A helical minibinder against dihydroneopterin aldolase

The surface that this binder covers on dihydroneopterin aldolase from Anaplasma phagocytophilum is assembled from a piece of helix, stretches of strand and their adjoining loops. It presents aromatic and aliphatic side chains among lysines and exposed backbone groups. All structures and effects described here are computed, and none rests on a binding measurement.

Target sequence: MVFQLNIEDLVVFMCIGVYNWERIIKQKVYVSINVTYSSEQGGEFLDYDTFSQRIIELLTAKDYLLLEDAISDVISFIVLEHETTLACEVKIYKPVVSFLRDSKSISISAIWNKDR

Starting binder, 79 residues: SRAERVAALHAEFKAKLDSAKAKLKKLADRSAEARKLLKSANRLEKVIKGPGDNEEKLFEMIRPVDDLVEQVEILVAAN

Predicted complex (target, then binder):
Amino acid sequence: MVFQLNIEDLVVFMCIGVYNWERIIKQKVYVSINVTYSSEQGGEFLDYDTFSQRIIELLTAKDYLLLEDAISDVISFIVLEHETTLACEVKIYKPVVSFLRDSKSISISAIWNKDR
Amino acid sequence: SRAERVAALHAEFKAKLDSAKAKLKKLADRSAEARKLLKSANRLEKVIKGPGDNEEKLFEMIRPVDDLVEQVEILVAAN
């Protein structure tokens, strides 16, 4: 059988970006993950808390300059730790602050497929 | 005016950071995370007061200050 695991808006405080203050404090980001996997019993991701915590630990383990590098590390973790993964999508949503009081967020996503 | 908006932002940042630091100081003897956040708060204050004290820079600091405050509130709730 083919299953999808969806984690929506996992909150992570991480070091991300190139500005001096971004190296000083952690920024709040939202991580969304969709994993498509095959399993006869569908039990591979039963410990969702541990899975989410490992992703949080991965993203907090180093300082990132680019969201793309953070996304690549998350995808690599999922693919290497879960051999039954057929596809996954990772999106990171970071609020953008400008000199205007209102700001738009920036989100970056990447899709990995086993047969590509 | 521009001067009034800059003064208001400085007052807002001072109020938020002073409150956060007070909470962190109460936890610093028993929490390594509190000591890290206190160090970050002090460094953020230096950026806010440093060169380029203009309205554009101060607007860019709103989110970093709010992110720090939220991290402090989470830590306080856990302790």
């Amino acid at each position: 059988m083919v299953f999808q695991l969806n984690i929506e808006d996992l909150v992570v405080f991480m070091c991300i970006g190139v500005y001096n203050w971004e190296r000083i404090i952690k920024q709040k980001v939202y991580v969304s993950i969709n994993v498509t996997y095959s399993s006869e019993q569908g039990g591979e991701f039963l410990d969702y808390d541990t899975f989410s915590q490992r992703i949080i630990e991965l993203l907090t383990a180093k300082d990132y300059l680019l969201l793309e590098d953070a996304i690549s590390d998350v995808i690599s973790f999922i693919v290497l730790e879960h051999e039954t993964t057929l596809a996954c999508e990772v999106k990171i949503y970071k609020p953008v602050v400008s000199f205007l009081r209102d700001s738009k967020s920036i989100s970056i996503s990447a899709i990995w497929n086993k047969d590509r | 005016s521009r001067a009034e908006r800059v003064a208001a932002l400085h007052a807002e940042f001072k109020a938020k950071l002073d409150s956060a630091k007070a909470k962190l100081k109460k936890l610093a003897d028993r929490s390594a995370e509190a000591r890290k956040l206190l160090k970050s708060a002090n460094r953020l204050e230096k950026v806010i007061k440093g060169p380029g004290d203009n309205e554009e820079k101060l607007f860019e600091m709103i989110r970093p200050v709010d992110d720090l405050v939220e991290q402090v509130e989470i830590l306080v709730a856990a302790n």

The binder's third helix supplies most of the starting interface, reaching from target F99 at one end, past target W21, to target F13 at the other. Its second helix meets target I24. Each design below adds binder mutations to the best sequence so far, called the incumbent.

D67H/E70H is predicted to bind more weakly than the starting binder. Binder D67 hydrogen-bonds to the backbone of target K28, while binder E70 forms a salt bridge with that lysine and rests against target F13. With two histidines, the binder cannot be placed reliably on the target. Mostly neutral rings are probably poor substitutes for carboxylates beside a lysine, although the two mutations cannot be judged separately.

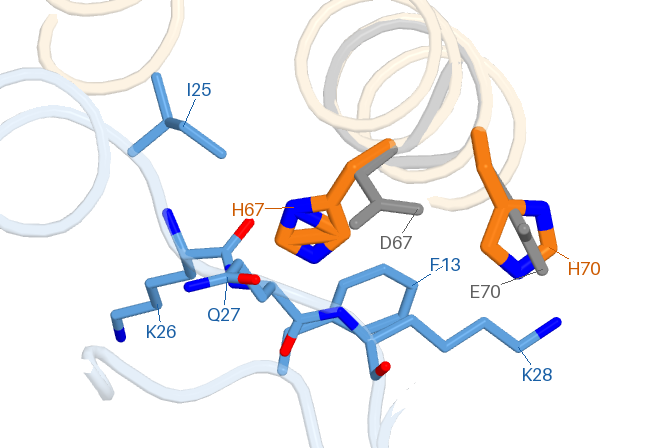
D67H/E70H overlaid on the incumbent's pose near target F13 and K28, with old side chains gray, new ones orange and target residues blue. Dashes in these pictures mark polar contacts in a single prediction; some don't hold up in repeat predictions, and the text doesn't count them.

The design S40I/Q71L is a poorer predicted binder. In the incumbent, S40 and Q71 hydrogen-bond to the backbone of target I24 and K26, respectively, and Q71 also touches target F13. Isoleucine and leucine side chains can make neither bond, which may be why no dependable binding arrangement emerges.

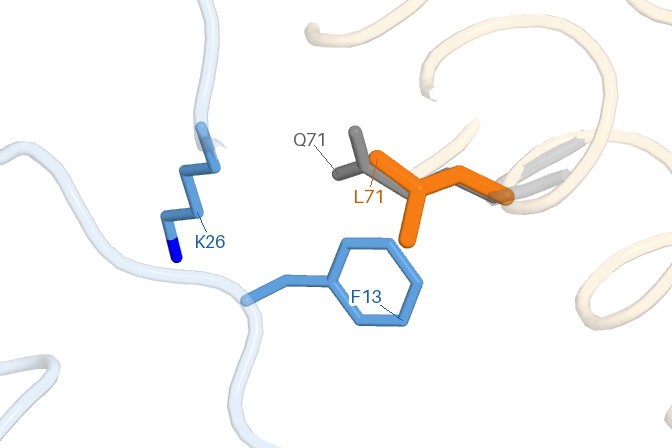
Q71L overlaid on the incumbent's pose beside target F13 and K26.

V47G/R63D is predicted to diminish binding. Binder V47 only grazes target I24, whereas binder R63 lies against target P95 and V97; the mutant's placement is uncertain. Aspartate offers little hydrocarbon to those nonpolar residues, and glycine may loosen the second helix, so either mutation could be responsible.

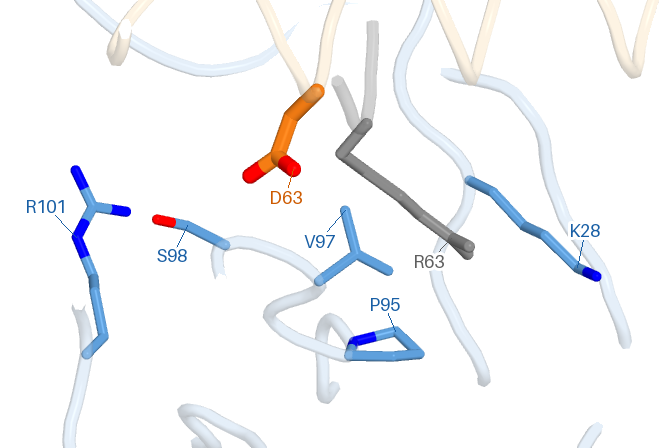
R63D with target P95, V97 and their neighbours.

With M61A/P64D, predicted binding is weaker. Binder M61 and P64 both press against the indole of target W21, and their replacements leave the complex poorly defined. A likely reason is that alanine withdraws nonpolar surface from the ring while aspartate brings a charge next to it.

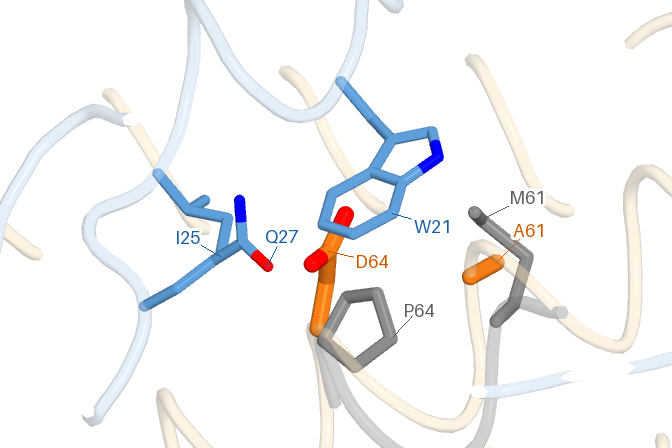
M61A/P64D overlaid on the incumbent's pose near target W21, I25 and Q27.

F59V/R63E leaves predicted binding about the same. Binder F59 touches target F99, but V59 finds no lasting partner here. Binder E63 keeps the arginine's contact with target V97 and gives up target P95. Neither original side chain appears indispensable, and the starting binder remains the incumbent.

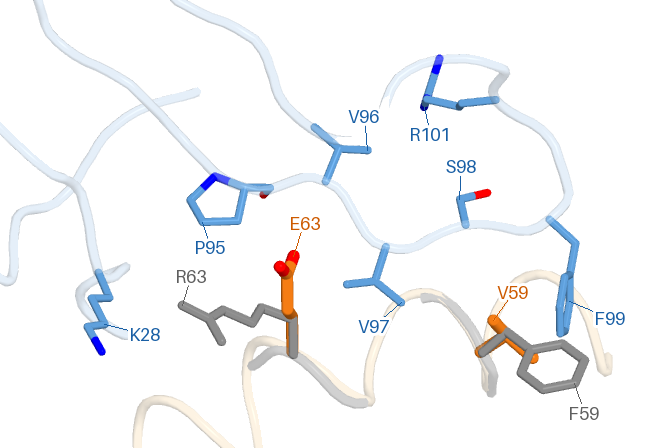
F59V/R63E beside the target segment from P95 to F99.

The S40M/Q71V design is predicted to bind more weakly. It again removes the side chains that hydrogen-bond to the backbone of target I24 and K26, and no trustworthy pose results. That two different nonpolar pairs fare alike suggests that at least one of these polar contacts matters.

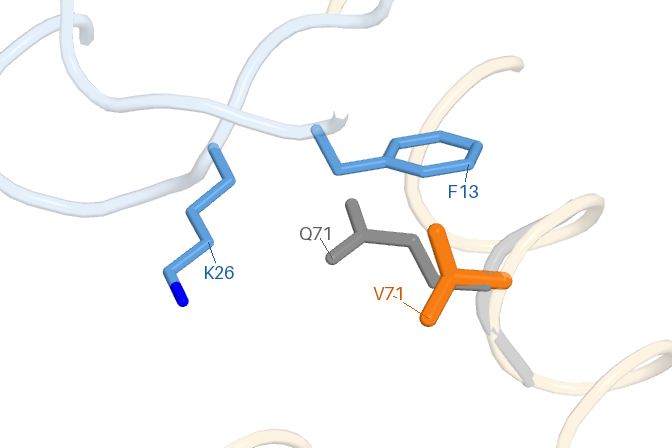
Q71V overlaid on the incumbent's pose with target F13 and K26.

E56V/E60W makes no appreciable difference to predicted binding. Binder position 56 has no steady partner before or after. Binder E60 skims target V97 and S98, whereas W60 lies against target W21, and binder L44 and Q71 gain contacts with target I24 and I25, respectively. The extra contacts bring no evident benefit, and the mutations are not kept.

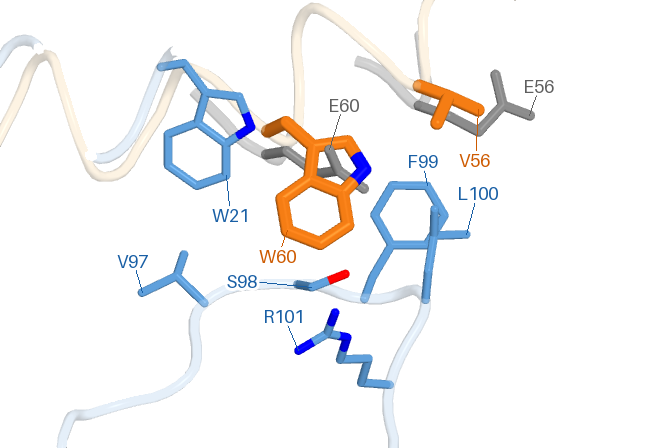
E56V/E60W with target W21 and the stretch from V97 to R101.

F59V/R63N is predicted to bind more tightly and becomes the incumbent. Where binder F59 meets only target F99, V59 now fits against target V97, S98 and F99. Binder N63 retains the contact with target V97 and hydrogen-bonds to the backbone of target P95. This design differs from F59V/R63E only at position 63, so asparagine outperforms glutamate in this setting. Its short, neutral side chain may let the helix settle closer to the target loop.

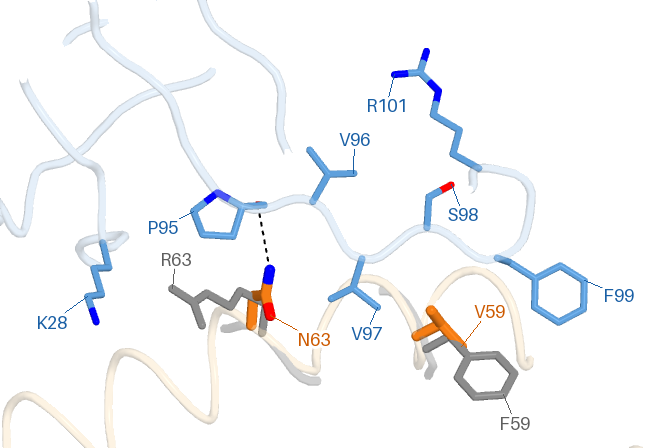
F59V/R63N with target P95, V97, S98 and F99.

Adding A15S/I62R gives essentially unchanged predicted binding, and the incumbent stands. Binder position 15, in the first helix, has no regular target contact as either residue. Binder I62 just brushes target V97, and R62 loses that marginal contact, apparently at little cost.

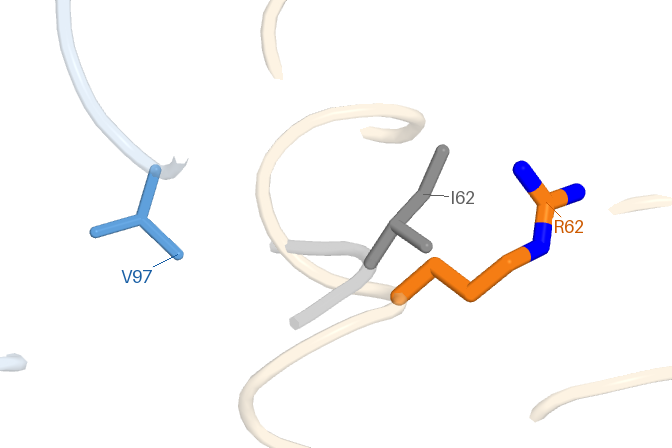
I62R near target V97.

N63V/L75A is a better predicted binder, and both mutations are carried forward. Binder V63 gives up the asparagine's hydrogen bond to target P95 but nestles against target V96 as well as V97. A compact hydrocarbon plausibly suits this pair of valines. Binder position 75 has no steady target contact in either form, so the contacts point to position 63, though a contribution from L75A cannot be excluded.

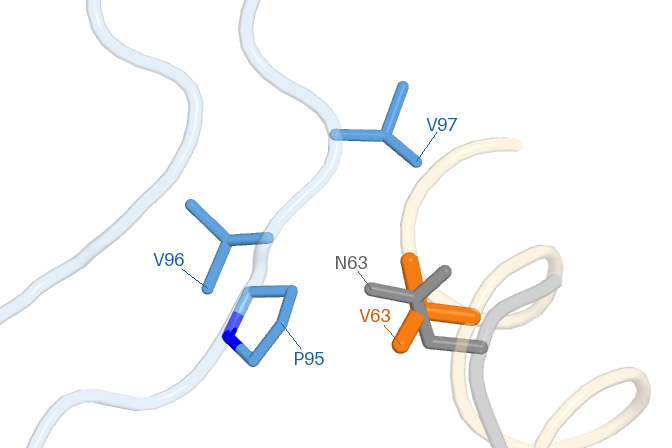
N63V beside target P95, V96 and V97.

D67I/E70Q is predicted to bind far more weakly. In the incumbent, D67 lies against target Q27 and K28 and hydrogen-bonds to the lysine's backbone, while E70 pairs with its charge. In the mutant, I67 meets target I25 instead and Q70 disengages. The whole binder shifts, gaining contacts with target I24, I25 and F99 but losing those of binder V47 with target W21, binder V63 with target V96 and binder Q71 with target F13. The acidic pair seems to hold the helix in register, a role that scattered nonpolar contacts do not fill.

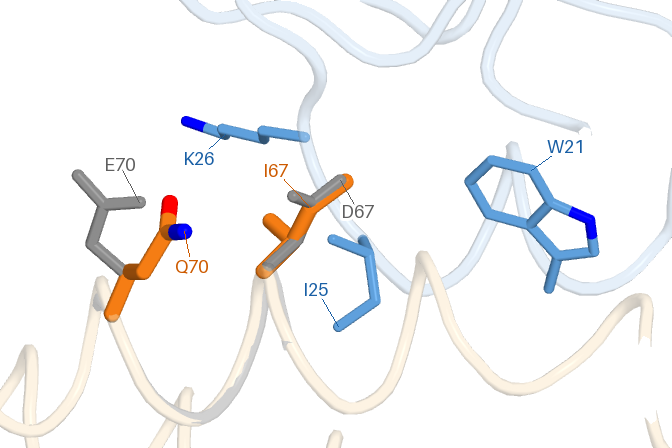
D67I/E70Q near target W21, I25 and K26, with the incumbent overlaid on the new pose.

For V63Y/D67E, the prediction is weaker binding. Binder Y63 reaches target W21, P95 and V97 but no longer V96. Binder E67 touches target F13 in place of the aspartate's backbone bond to target K28, and binder E70 stops resting against target F13 and K28. Since glutamate preserves the charge, side-chain length may matter at position 67, although the bulky tyrosine could also cause the disturbance.

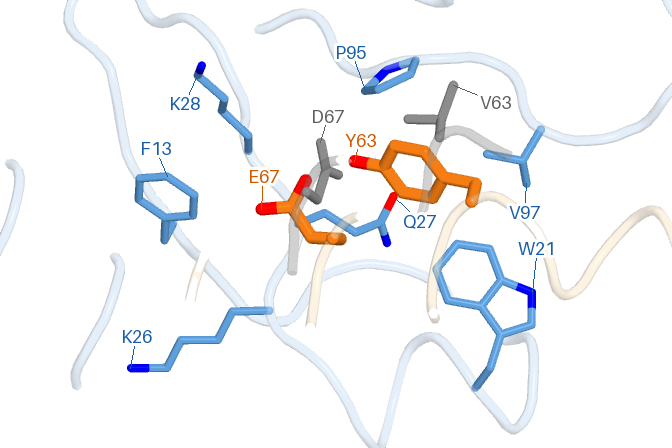
V63Y/D67E among target F13, W21, K28, P95 and V97.

E12K/R43V is predicted to boost binding and takes over as the incumbent. Binder R43 lies against target I24, whereas V43 meets target I25. Binder V59 picks up contact with target S98 in this comparison, and binder S40 loses its hydrogen bond to target I24, which therefore appears dispensable. Valine against isoleucine is a reasonable nonpolar match. Binder position 12 makes no steady target contact, but its charge reversal could contribute indirectly.

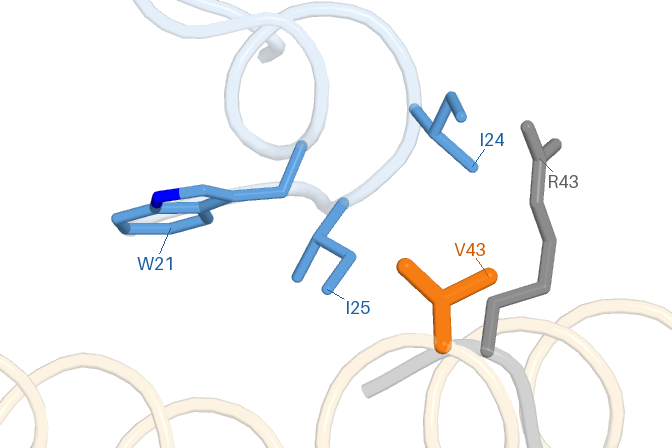
R43V with target W21, I24 and I25.

The design S31D/E56P is predicted to bind about as tightly as the incumbent and is not retained. Binder position 31 sits in a loop and engages the target as neither residue. Binder E56, which in this incumbent touches target F99, is replaced by a proline that does the same, so that contact seems not to need a carboxylate.

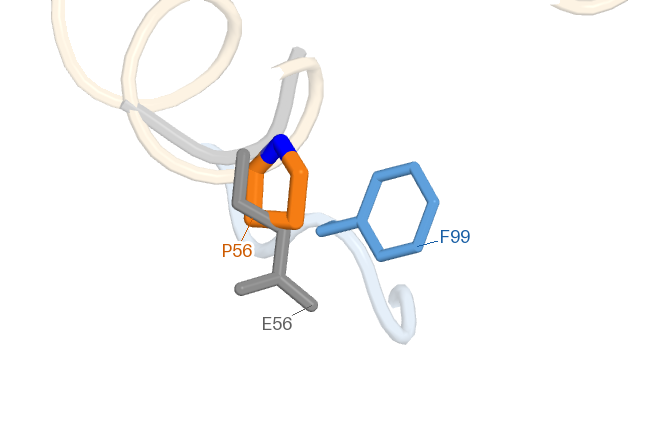
E56P beside target F99.

E55F/Q71W is a much poorer predicted binder. Binder E55 rests against target F99, while binder Q71 both touches target F13 and hydrogen-bonds to the backbone of target K26. The mutant has no reliable pose from which to read new contacts. Tryptophan is probably too bulky to reproduce the glutamine's bonding geometry.

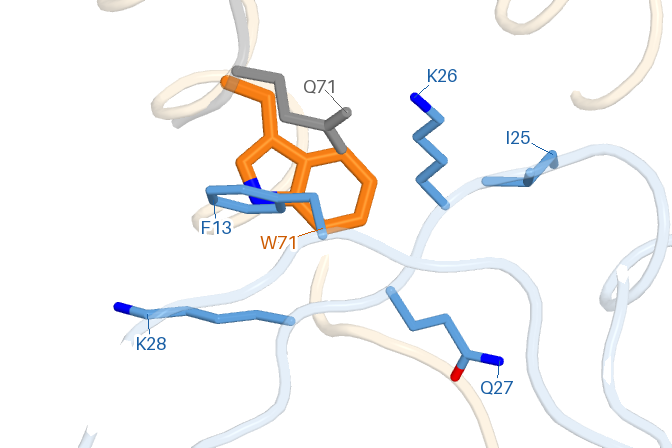
Q71W overlaid on the incumbent's pose near target F13 and I25 to K28.

E55F/Q71F is predicted to diminish binding greatly. The same binder side chains facing target F99, F13 and K26 are replaced, and the placement is again uncertain. Phenylalanine cannot supply the hydrogen bond to target K26. Both aromatic designs share E55F, which may bear part of the cost, but the leucine and valine designs also point to a need for glutamine at position 71.

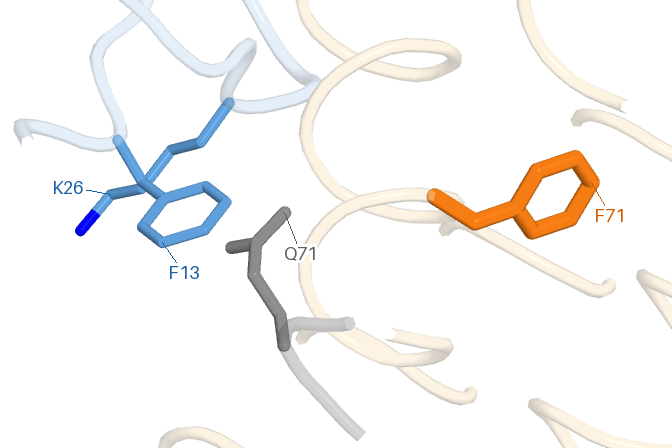
Q71F overlaid on the incumbent's pose beside target F13 and K26.

The best design of the series carries E12K/R43V/F59V/R63V/L75A relative to the start. It is a far better predicted binder than the starting sequence, and its interface is modelled with confidence.

Its sequence: SRAERVAALHAKFKAKLDSAKAKLKKLADRSAEARKLLKSANVLEKVIKGPGDNEEKLVEMIVPVDDLVEQVEIAVAAN

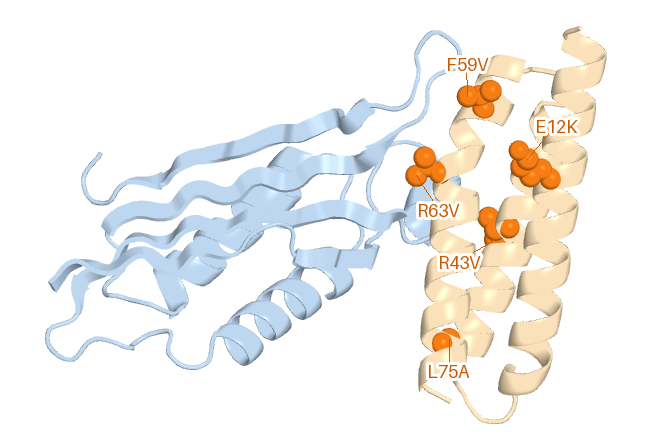
The whole final complex, with the target pale blue, the binder pale orange and side chains that differ from the start as orange spheres.

Against this target, the predictions favor a precise polar anchor beside close nonpolar packing. The anchor consists of binder D67 and Q71, which hydrogen-bond to the backbone of target K28 and K26, and binder E70, which forms a salt bridge with target K28. Binder E70, Q71 and I74 also cover target F13. Nonpolar binder V47, M61 and P64 gather around target W21, and binder S40, V43 and L44 meet target I25. Compact valines at binder positions 59 and 63 suit the target stretch from V96 to F99, with binder E55 and E56 flanking target F99.

The designs that alter binder positions 15, 31, 56, 60 and 62 change predicted binding little. The predictions disfavor replacing the acidic pair, putting aliphatic or aromatic residues at position 71, and trading the packing around target W21 for a smaller side chain and a charge. They also disfavor glycine at 47 with aspartate at 63, and tyrosine at 63 with glutamate at 67. Because the mutations come in pairs, these preferences are firmer for the combinations than for any single residue.